# Interface edits in a nanobody against an ester cyclase

The target was an ester cyclase from Pseudomonadota: MENITLVKGFYEAFNIPSKPMLDRVLADDWVDIPLASGQGPGRDGMKAALDGFLASFPDFHVKNEDFIANGDKVVVRSTITATQHGVFAGVPATGKALKITAIDIHKICNGRVLETWHVEDWLSALFQIGAMPPKL

Starting nanobody, numbered sequentially along the chain: ELQLVESGGGLVQAGGSLTVSCAASGRTFSIQVMGWSRQAPGKERELVAGINNFGKTNYADTVKGRFTISRDNAKNTLYLQMNSLKPEDTAMYYCAALVLLSKGDLKFYWGQGTQVTVSG

The two are predicted to dock like this:
């Protein structure tokens, strides 16, 4: 239960938004898996990723649908909603909304999240926003 | 750098079938989605089919039930099987990959395209 409360703070960091919440939730040596090509390590890398997402999706919101806690792990199924008001994937703002599923597995150590394994349904997002670059 | 090369396009009669292929080479890790788009003369490019790392597929309504996307991970090759082809399917078909970049950004990589022409 305490691990679920901790993990909720990760999503509040996106929803409020709050970079200081990431410092409270994530371990100093936190690992994001997969790590994006060129993503900086640890908490500072995630803070930069948050800036990038909010620039393209200022109404970005994560709704937690399910929590499964067992031992040092919490699995979260979430719904992400957002509207594309900035450049994303090289595509100019479409003004279109997306609603996709995400699944995260958080490993907790010493009261902080040490690892996060994650997947987002970017396939559905592509179709929802029609993420097409300008004509070649 | 990631490179995508399409092949298998050609001329086919309406009602016929055709398979197009896309060979991926270079840095293929961090690919989140592979897919196909098409562009007919005078029309906007549209997403046709996609497949993610887990094999989940999605299709544009205009091709559902007729087209099947698949991936051979051992060969790093993406396929589009097109059945019951219509003249409206005539287009340049482009292979695409959506790659996860730093700071949560995503980028498309595109091939040069392969022409599919449906006559009759």
């Amino acid at each position: 239960m305490e691990n679920i409360t901790l993990v909720k703070g990760f999503y509040e960091a996106f929803n409020i938004p709050s970079k200081p919440m990431l410092d409270r939730v994530l371990a100093d040596d936190w690992v994001d898996i997969p790590l994006a090509s060129g993503q900086g390590p640890g908490r500072d890398g995630m803070k930069a990723a948050l800036d990038g997402f909010l620039a393209s999706f200022p109404d970005f919101h994560v709704k937690n649908e399910d929590f499964i806690a067992n031992g040092d792990k919490v699995v979260v199924r979430s719904t992400i909603t957002a509207t594309q008001h900035g450049v994303f994937a090289g595509v100019p703002a479409t003004g279109k909304a997306l609603k996709i599923t995400a699944i995260d597995i958080h490993k907790i150590c010493n009261g902080r999240v040490l690892e996060t394994w994650h997947v987002e349904d970017w396939l559905s997002a592509l179709f929802q926003i029609g993420a097409m670059p300008p004509k070649l | 750098e990631l490179q995508l090369v399409e092949s298998g396009g050609g001329l086919v009669q309406a009602g016929g079938s055709l398979t197009v292929s896309c060979a991926a080479s270079g840095r293929t890790f961090s690919i989140q989605v592979m897919g196909w788009s098409r562009q007919a003369p005078g029309k906007e490019r549209e997403l046709v089919a996609g497949i993610n790392n887990f094999g989940k597929t999605n299709y544009a309504d205009t091709v559902k039930g007729r087209f099947t996307i698949s991936r051979d991970n051992a060969k790093n090759t993406l396929y589009l099987q097109m059945n019951s082809l219509k003249p409206e399917d005539t287009a340049m078909y482009y292979c695409a990959a959506l790659v996860l970049l730093s700071k949560g950004d995503l980028k498309f990589y595109w091939g040069q395209g392969t022409q599919v022409t449906v006559s009759g």

All structures and effects on binding described here were computed predictions, not measurements.

## G50R+N58E

Computed binding was far weaker for G50R+N58E, so the start remained the working design. In the binder's CDR2, Gly50 had only grazed target helix residues Leu123 and Phe127, while Asn58 lay against both. The candidate had no reliable pose; a bulky, charged arginine may have fitted poorly beside this nonpolar pair.

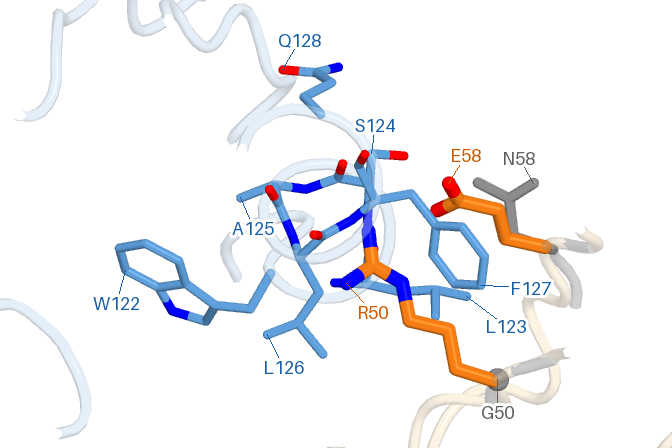
G50R+N58E laid onto the earlier pose near target Leu123 and Phe127, with old side chains gray, new ones orange and target residues blue. In every panel, a dashed line is a polar contact in that particular model; the description keeps to bonds found in a majority of the models.

## N58K+D105S

N58K+D105S was predicted to bind more tightly than the working design and replaced it. Binder Lys58 kept the contacts with target Leu123 and Phe127 and added Ser124, perhaps because its long hydrocarbon stem covered more of the helix. In CDR3, Asp105 had brushed target Ala89, whereas Ser105 made no lasting contact. Neither edit was tested alone.

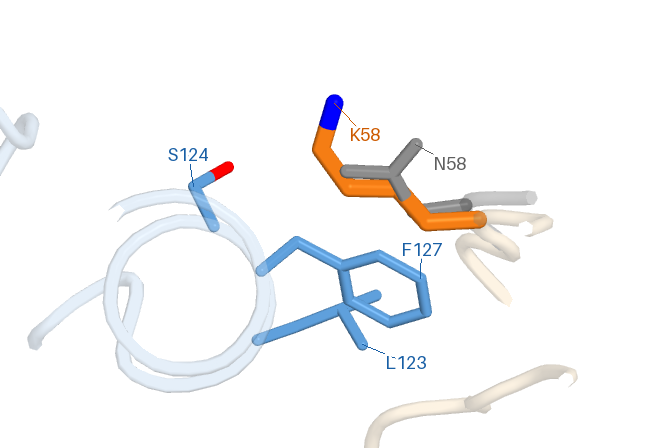
N58K beside target Leu123, Ser124 and Phe127.

## L100Y+G104F

L100Y+G104F appeared beneficial to predicted binding, and both CDR3 edits were kept. Binder Leu100 had touched target Ala36 and formed a backbone hydrogen bond with Ser37. Its replacement met target Pro34, His118, Glu120 and Trp122, hydrogen-bonding to the side chain and backbone of Glu120. Where binder Gly104 had made little contact, Phe104 reached target Phe14, Phe53, Phe60, Ile80 and Glu120, plausibly filling a largely aromatic pocket.

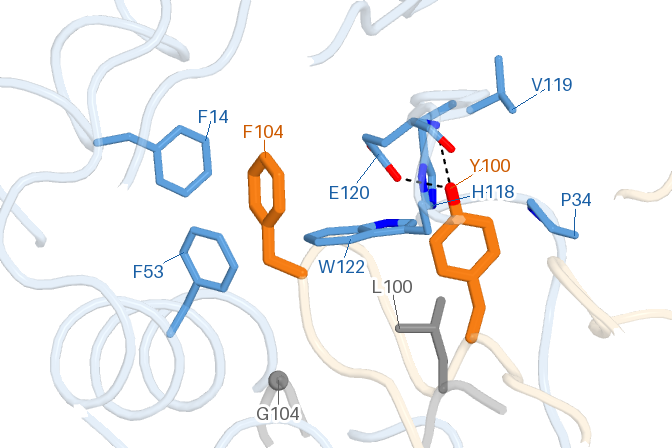
L100Y+G104F among target Phe14, Pro34, Phe53, His118, Glu120 and Trp122.

## S102G+F108I

Weaker binding was computed for S102G+F108I, which was dropped. In CDR3, Phe108 had rested against target Ala89, Val91 and Leu126. Ile108 retained only Ala89, although it added a backbone hydrogen bond there, suggesting that the branched side chain could not span the same patch. Binder position 102 made only glancing contacts as either serine or glycine.

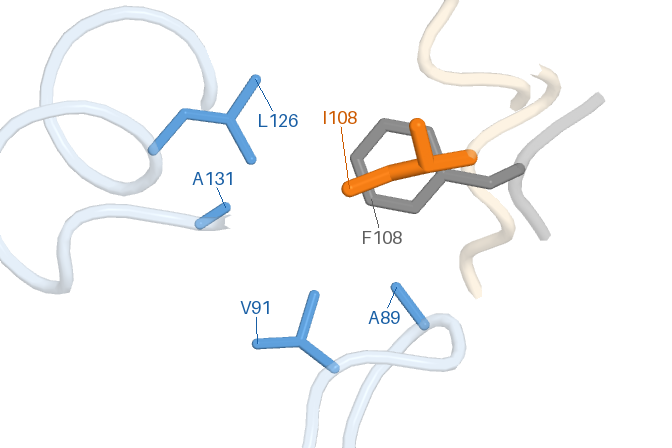
F108I beside target Ala89, Val91, Leu126 and Ala131.

## G50Y+K56N

G50Y+K56N was expected to bind far more loosely than the working design and was discarded. Binder Lys56, in CDR2, had formed a salt bridge with target Asp121, touched Leu123 and hydrogen-bonded to Ser124. No dependable pose emerged, but neutral asparagine could not have kept the salt bridge, and tyrosine in place of binder Gly50 may have crowded the target helix.

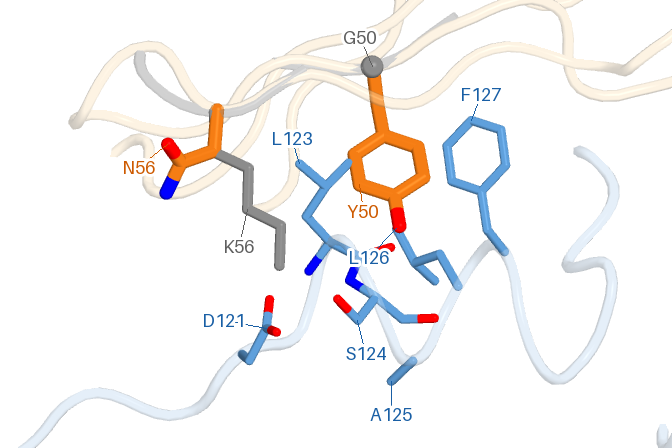
G50Y+K56N laid onto the earlier pose near target Asp121, Leu123, Ser124 and Phe127.

## V33I+L98V

V33I+L98V appeared detrimental to modelled binding and was not kept. In CDR1, Val33 had contacted target Trp122, Leu123 and Leu126, whereas Ile33 missed Leu126 despite being larger. Shortening CDR3 Leu98 to valine lost target Trp122 and left only a marginal contact with Leu126. Poorer coverage of this hydrophobic helix face may have outweighed new backbone hydrogen bonds to target Ser37 and Gln39.

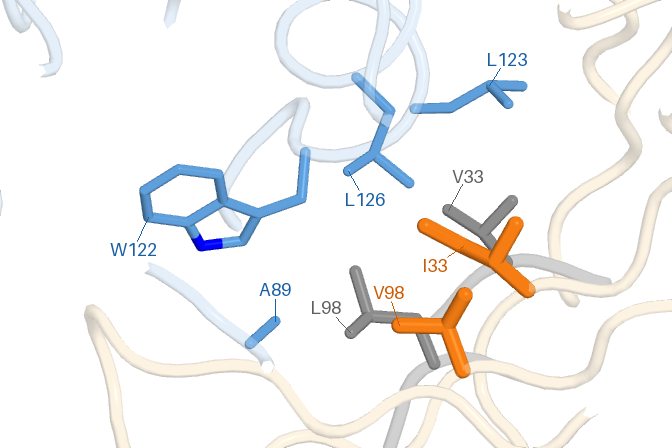
V33I+L98V beside target Ala89, Trp122, Leu123 and Leu126.

## K58N+Y100L

Computed binding fell sharply with K58N+Y100L, leaving the working design unchanged. Both edits restored starting residues. Binder Asn58 held target Leu123 and Phe127 but lost Ser124. Binder Leu100 touched target Pro34 and Ala36, giving up His118, Trp122 and the hydrogen bonds to Glu120. Either set of losses could have contributed.

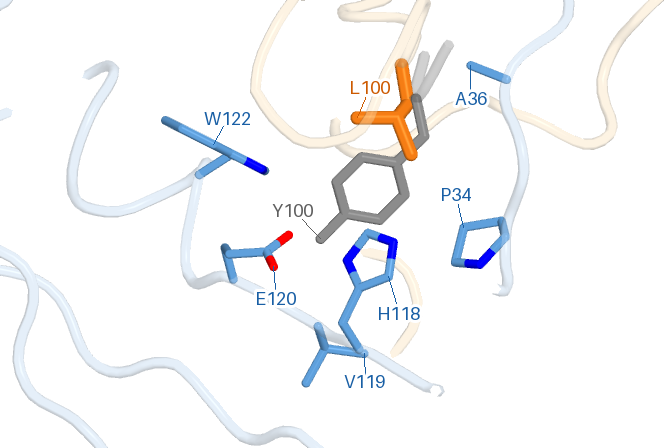
Y100L near target Pro34, Ala36, His118, Glu120 and Trp122.

## G50I+Y59P

G50I+Y59P was predicted to be a far looser binder and was set aside. In CDR2, Gly50 had skimmed target Leu123 and Phe127, and Tyr59 had skimmed Phe127. The candidate could not be placed with confidence. With so little contact to lose, crowding by isoleucine or backbone distortion by proline seemed the likelier explanation.

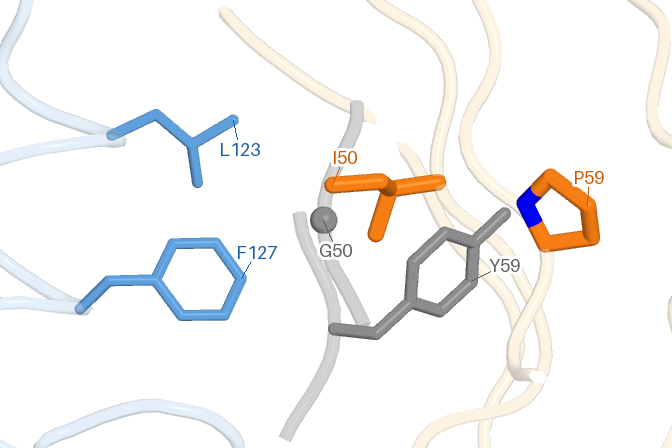
G50I+Y59P laid onto the earlier pose near target Leu123 and Phe127.

## Y100L+K103R

Y100L+K103R appeared favorable for predicted binding and became the working design. In CDR3, Lys103 had formed salt bridges with target Asp104 and Glu120. Arg103 kept both, added another with target Asp32, and gained a hydrogen bond to His118 and a backbone hydrogen bond with Gln39, though it lost Phe10. Its broad guanidinium group probably suited this acidic cluster by engaging several partners at once.

Binder Leu100 touched only target Ala36, while neighboring binder Leu101 gained a backbone hydrogen bond with target Gly38. The tyrosine's contacts were thus dispensable alongside arginine, although neither edit's effect was isolated.

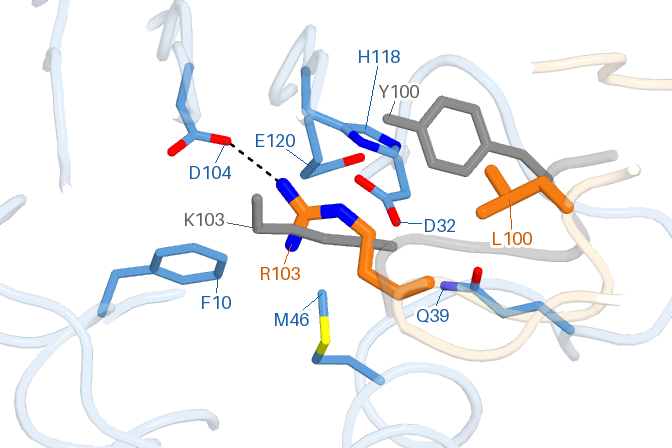
Y100L+K103R among target Asp32, Gln39, Asp104, His118 and Glu120.

## K58N+S102N

Much weaker binding was computed for K58N+S102N, which was not adopted. Binder Asn58 again lost target Ser124, and framework Leu47 lost target Leu126 and Met132. In CDR3, Asn102 kept the serine's contact with target Gln39 and added Ala49. Both candidates that restored Asn58 had fared poorly, suggesting a preference for lysine, though each carried a second edit.

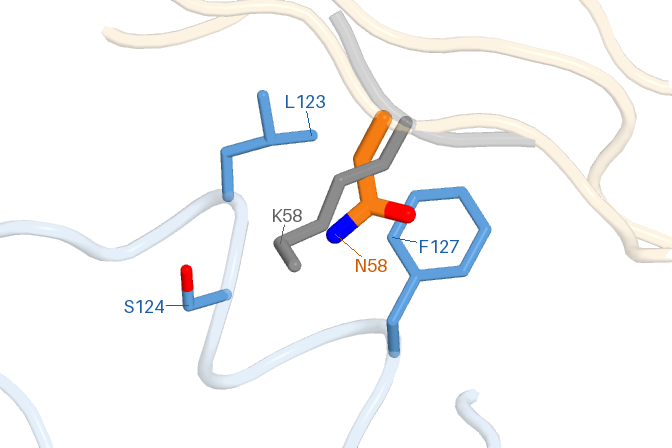
K58N beside target Leu123, Ser124 and Phe127.

## V33K+L106W

V33K+L106W was expected to bind far less tightly than the working design and was dropped. Binder Val33 had lain against target Trp122 and Leu123, and CDR3 Leu106 against target Phe88 and Trp122. No trustworthy pose was obtained. Lysine may have buried a charge on a nonpolar surface, or tryptophan may have been too large for the leucine's space.

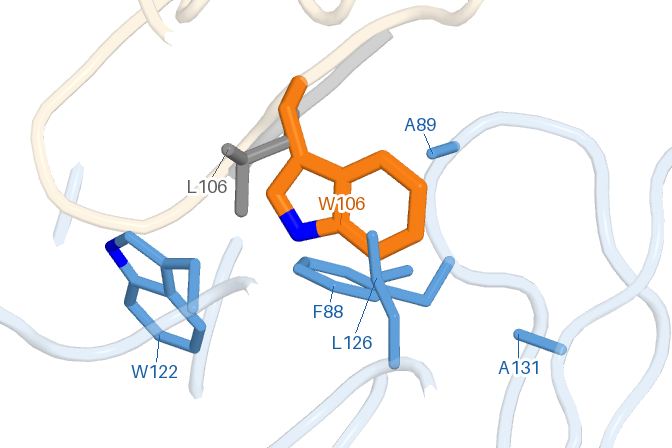
L106W near target Phe88, Ala89, Trp122 and Leu126.

## F29D+R103Q

F29D+R103Q appeared strongly detrimental to predicted binding and was discarded. Binder Gln103 still touched target Met46 and His118 but lacked the arginine's hydrogen bonds and its salt bridges to Asp32, Asp104 and Glu120. Loss of the positive charge was a plausible cause. CDR1 position 29 had no persistent target contact before or after, although aspartate could have unsettled that loop.

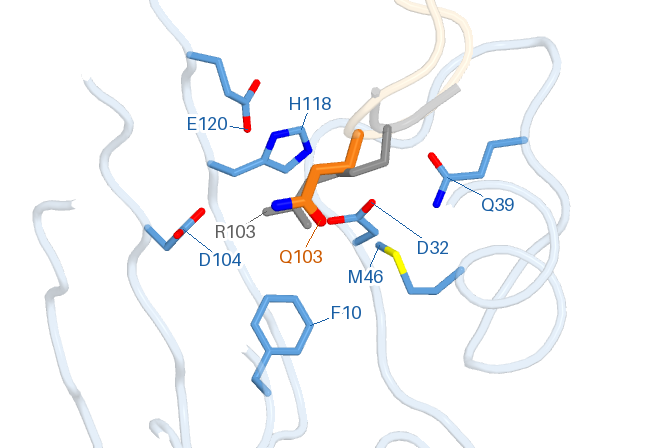
R103Q among target Asp32, Met46, Asp104, His118 and Glu120.

## G50E+Y59R

Computed binding was far weaker for G50E+Y59R, and the working design stood. Binder Gly50 and Tyr59 had both grazed target Phe127, with the glycine also near Leu123. Like every candidate that replaced Gly50, this one had no reliable pose. The same result with basic, aromatic, aliphatic and acidic residues suggested a lack of room, though position 50 was never edited alone.

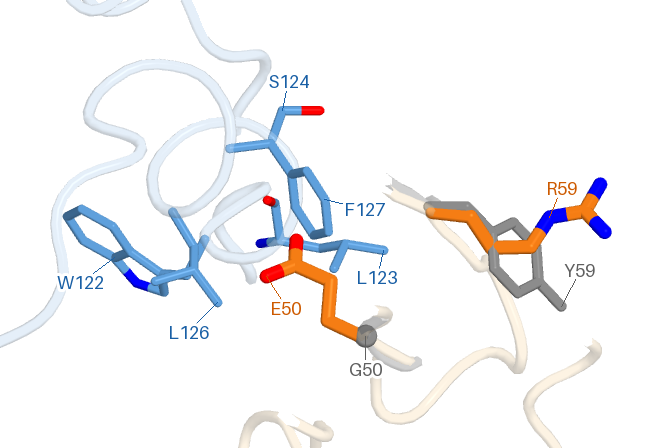
G50E+Y59R laid onto the earlier pose near target Leu123, Leu126 and Phe127.

## L101P+F108K

L101P+F108K was modelled as a much looser binder and was not kept. In CDR3, Pro101 preserved the leucine's backbone hydrogen bonds with target Gly38 and Gln39. Binder Phe108 had covered target Ala89, Leu126, Met132 and Pro133, whereas Lys108 made only faint contacts. As with isoleucine earlier, losing the ring may have left this nonpolar patch poorly covered.

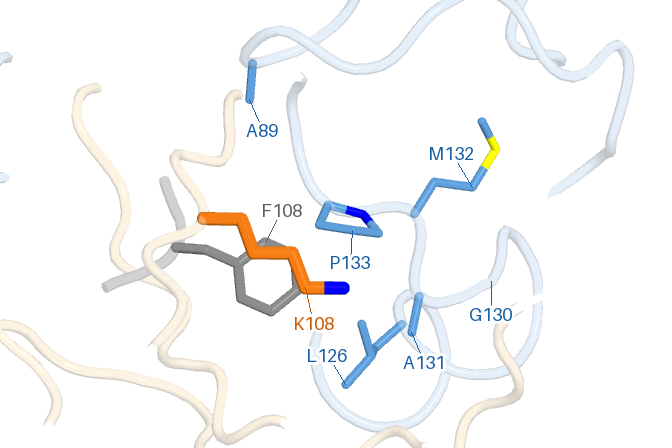
F108K beside target Ala89, Leu126, Met132 and Pro133.

## K58Y+R103I

K58Y+R103I appeared highly detrimental to predicted binding and was dropped. Binder Lys58 had lain along target Leu123, Ser124 and Phe127, while binder Arg103 had engaged the acidic cluster. Without a dependable pose, no new contacts could explain the result. Isoleucine could not have supplied the salt bridges, and the tyrosine's effect remained unknown.

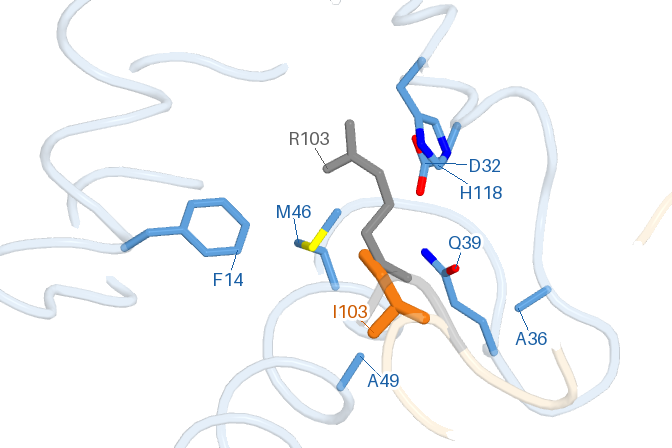
R103I near target Asp32, Gln39, Met46 and His118.

## N58K+K103R+G104F+D105S

The best design overall carried N58K+K103R+G104F+D105S, with binder position 100 back at leucine. It was predicted to bind far better than the start, with a confidently modelled interface.

Final sequence: ELQLVESGGGLVQAGGSLTVSCAASGRTFSIQVMGWSRQAPGKERELVAGINNFGKTKYADTVKGRFTISRDNAKNTLYLQMNSLKPEDTAMYYCAALVLLSRFSLKFYWGQGTQVTVSG

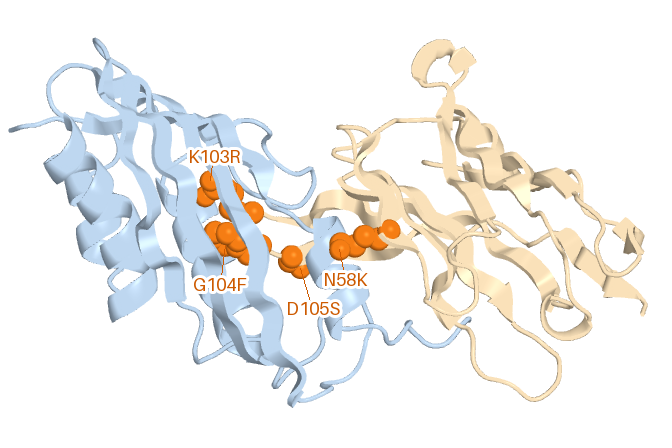
The final complex, with the target pale blue, the binder pale orange and side chains that differ from the start as orange spheres.

## What the predictions favored

In CDR3, the predictions favored arginine at 103 facing target Asp32, Asp104 and Glu120, next to phenylalanine at 104 in the pocket of target Phe14, Phe53, Phe60 and Ile80. The backbone at binder 101 held target Gly38 and Gln39, while binder Leu106 and Phe108 covered nonpolar surface around target Phe88, Ala89 and Leu126.

Along the target helix from Trp122 to Phe127, they favored hydrophobic binder residues, Val33 and Leu98, with a long lysine at 58 and another at 56 pairing with nearby target Asp121. Framework Leu47 and Trp110, never edited, extended the interface to target Met132.

Although edits were always paired, the predictions argued against large side chains at binder 50, neutral residues at 103 or 56, asparagine at 58, a charge at 33, extra bulk at 106 and loss of the aromatic ring at 108.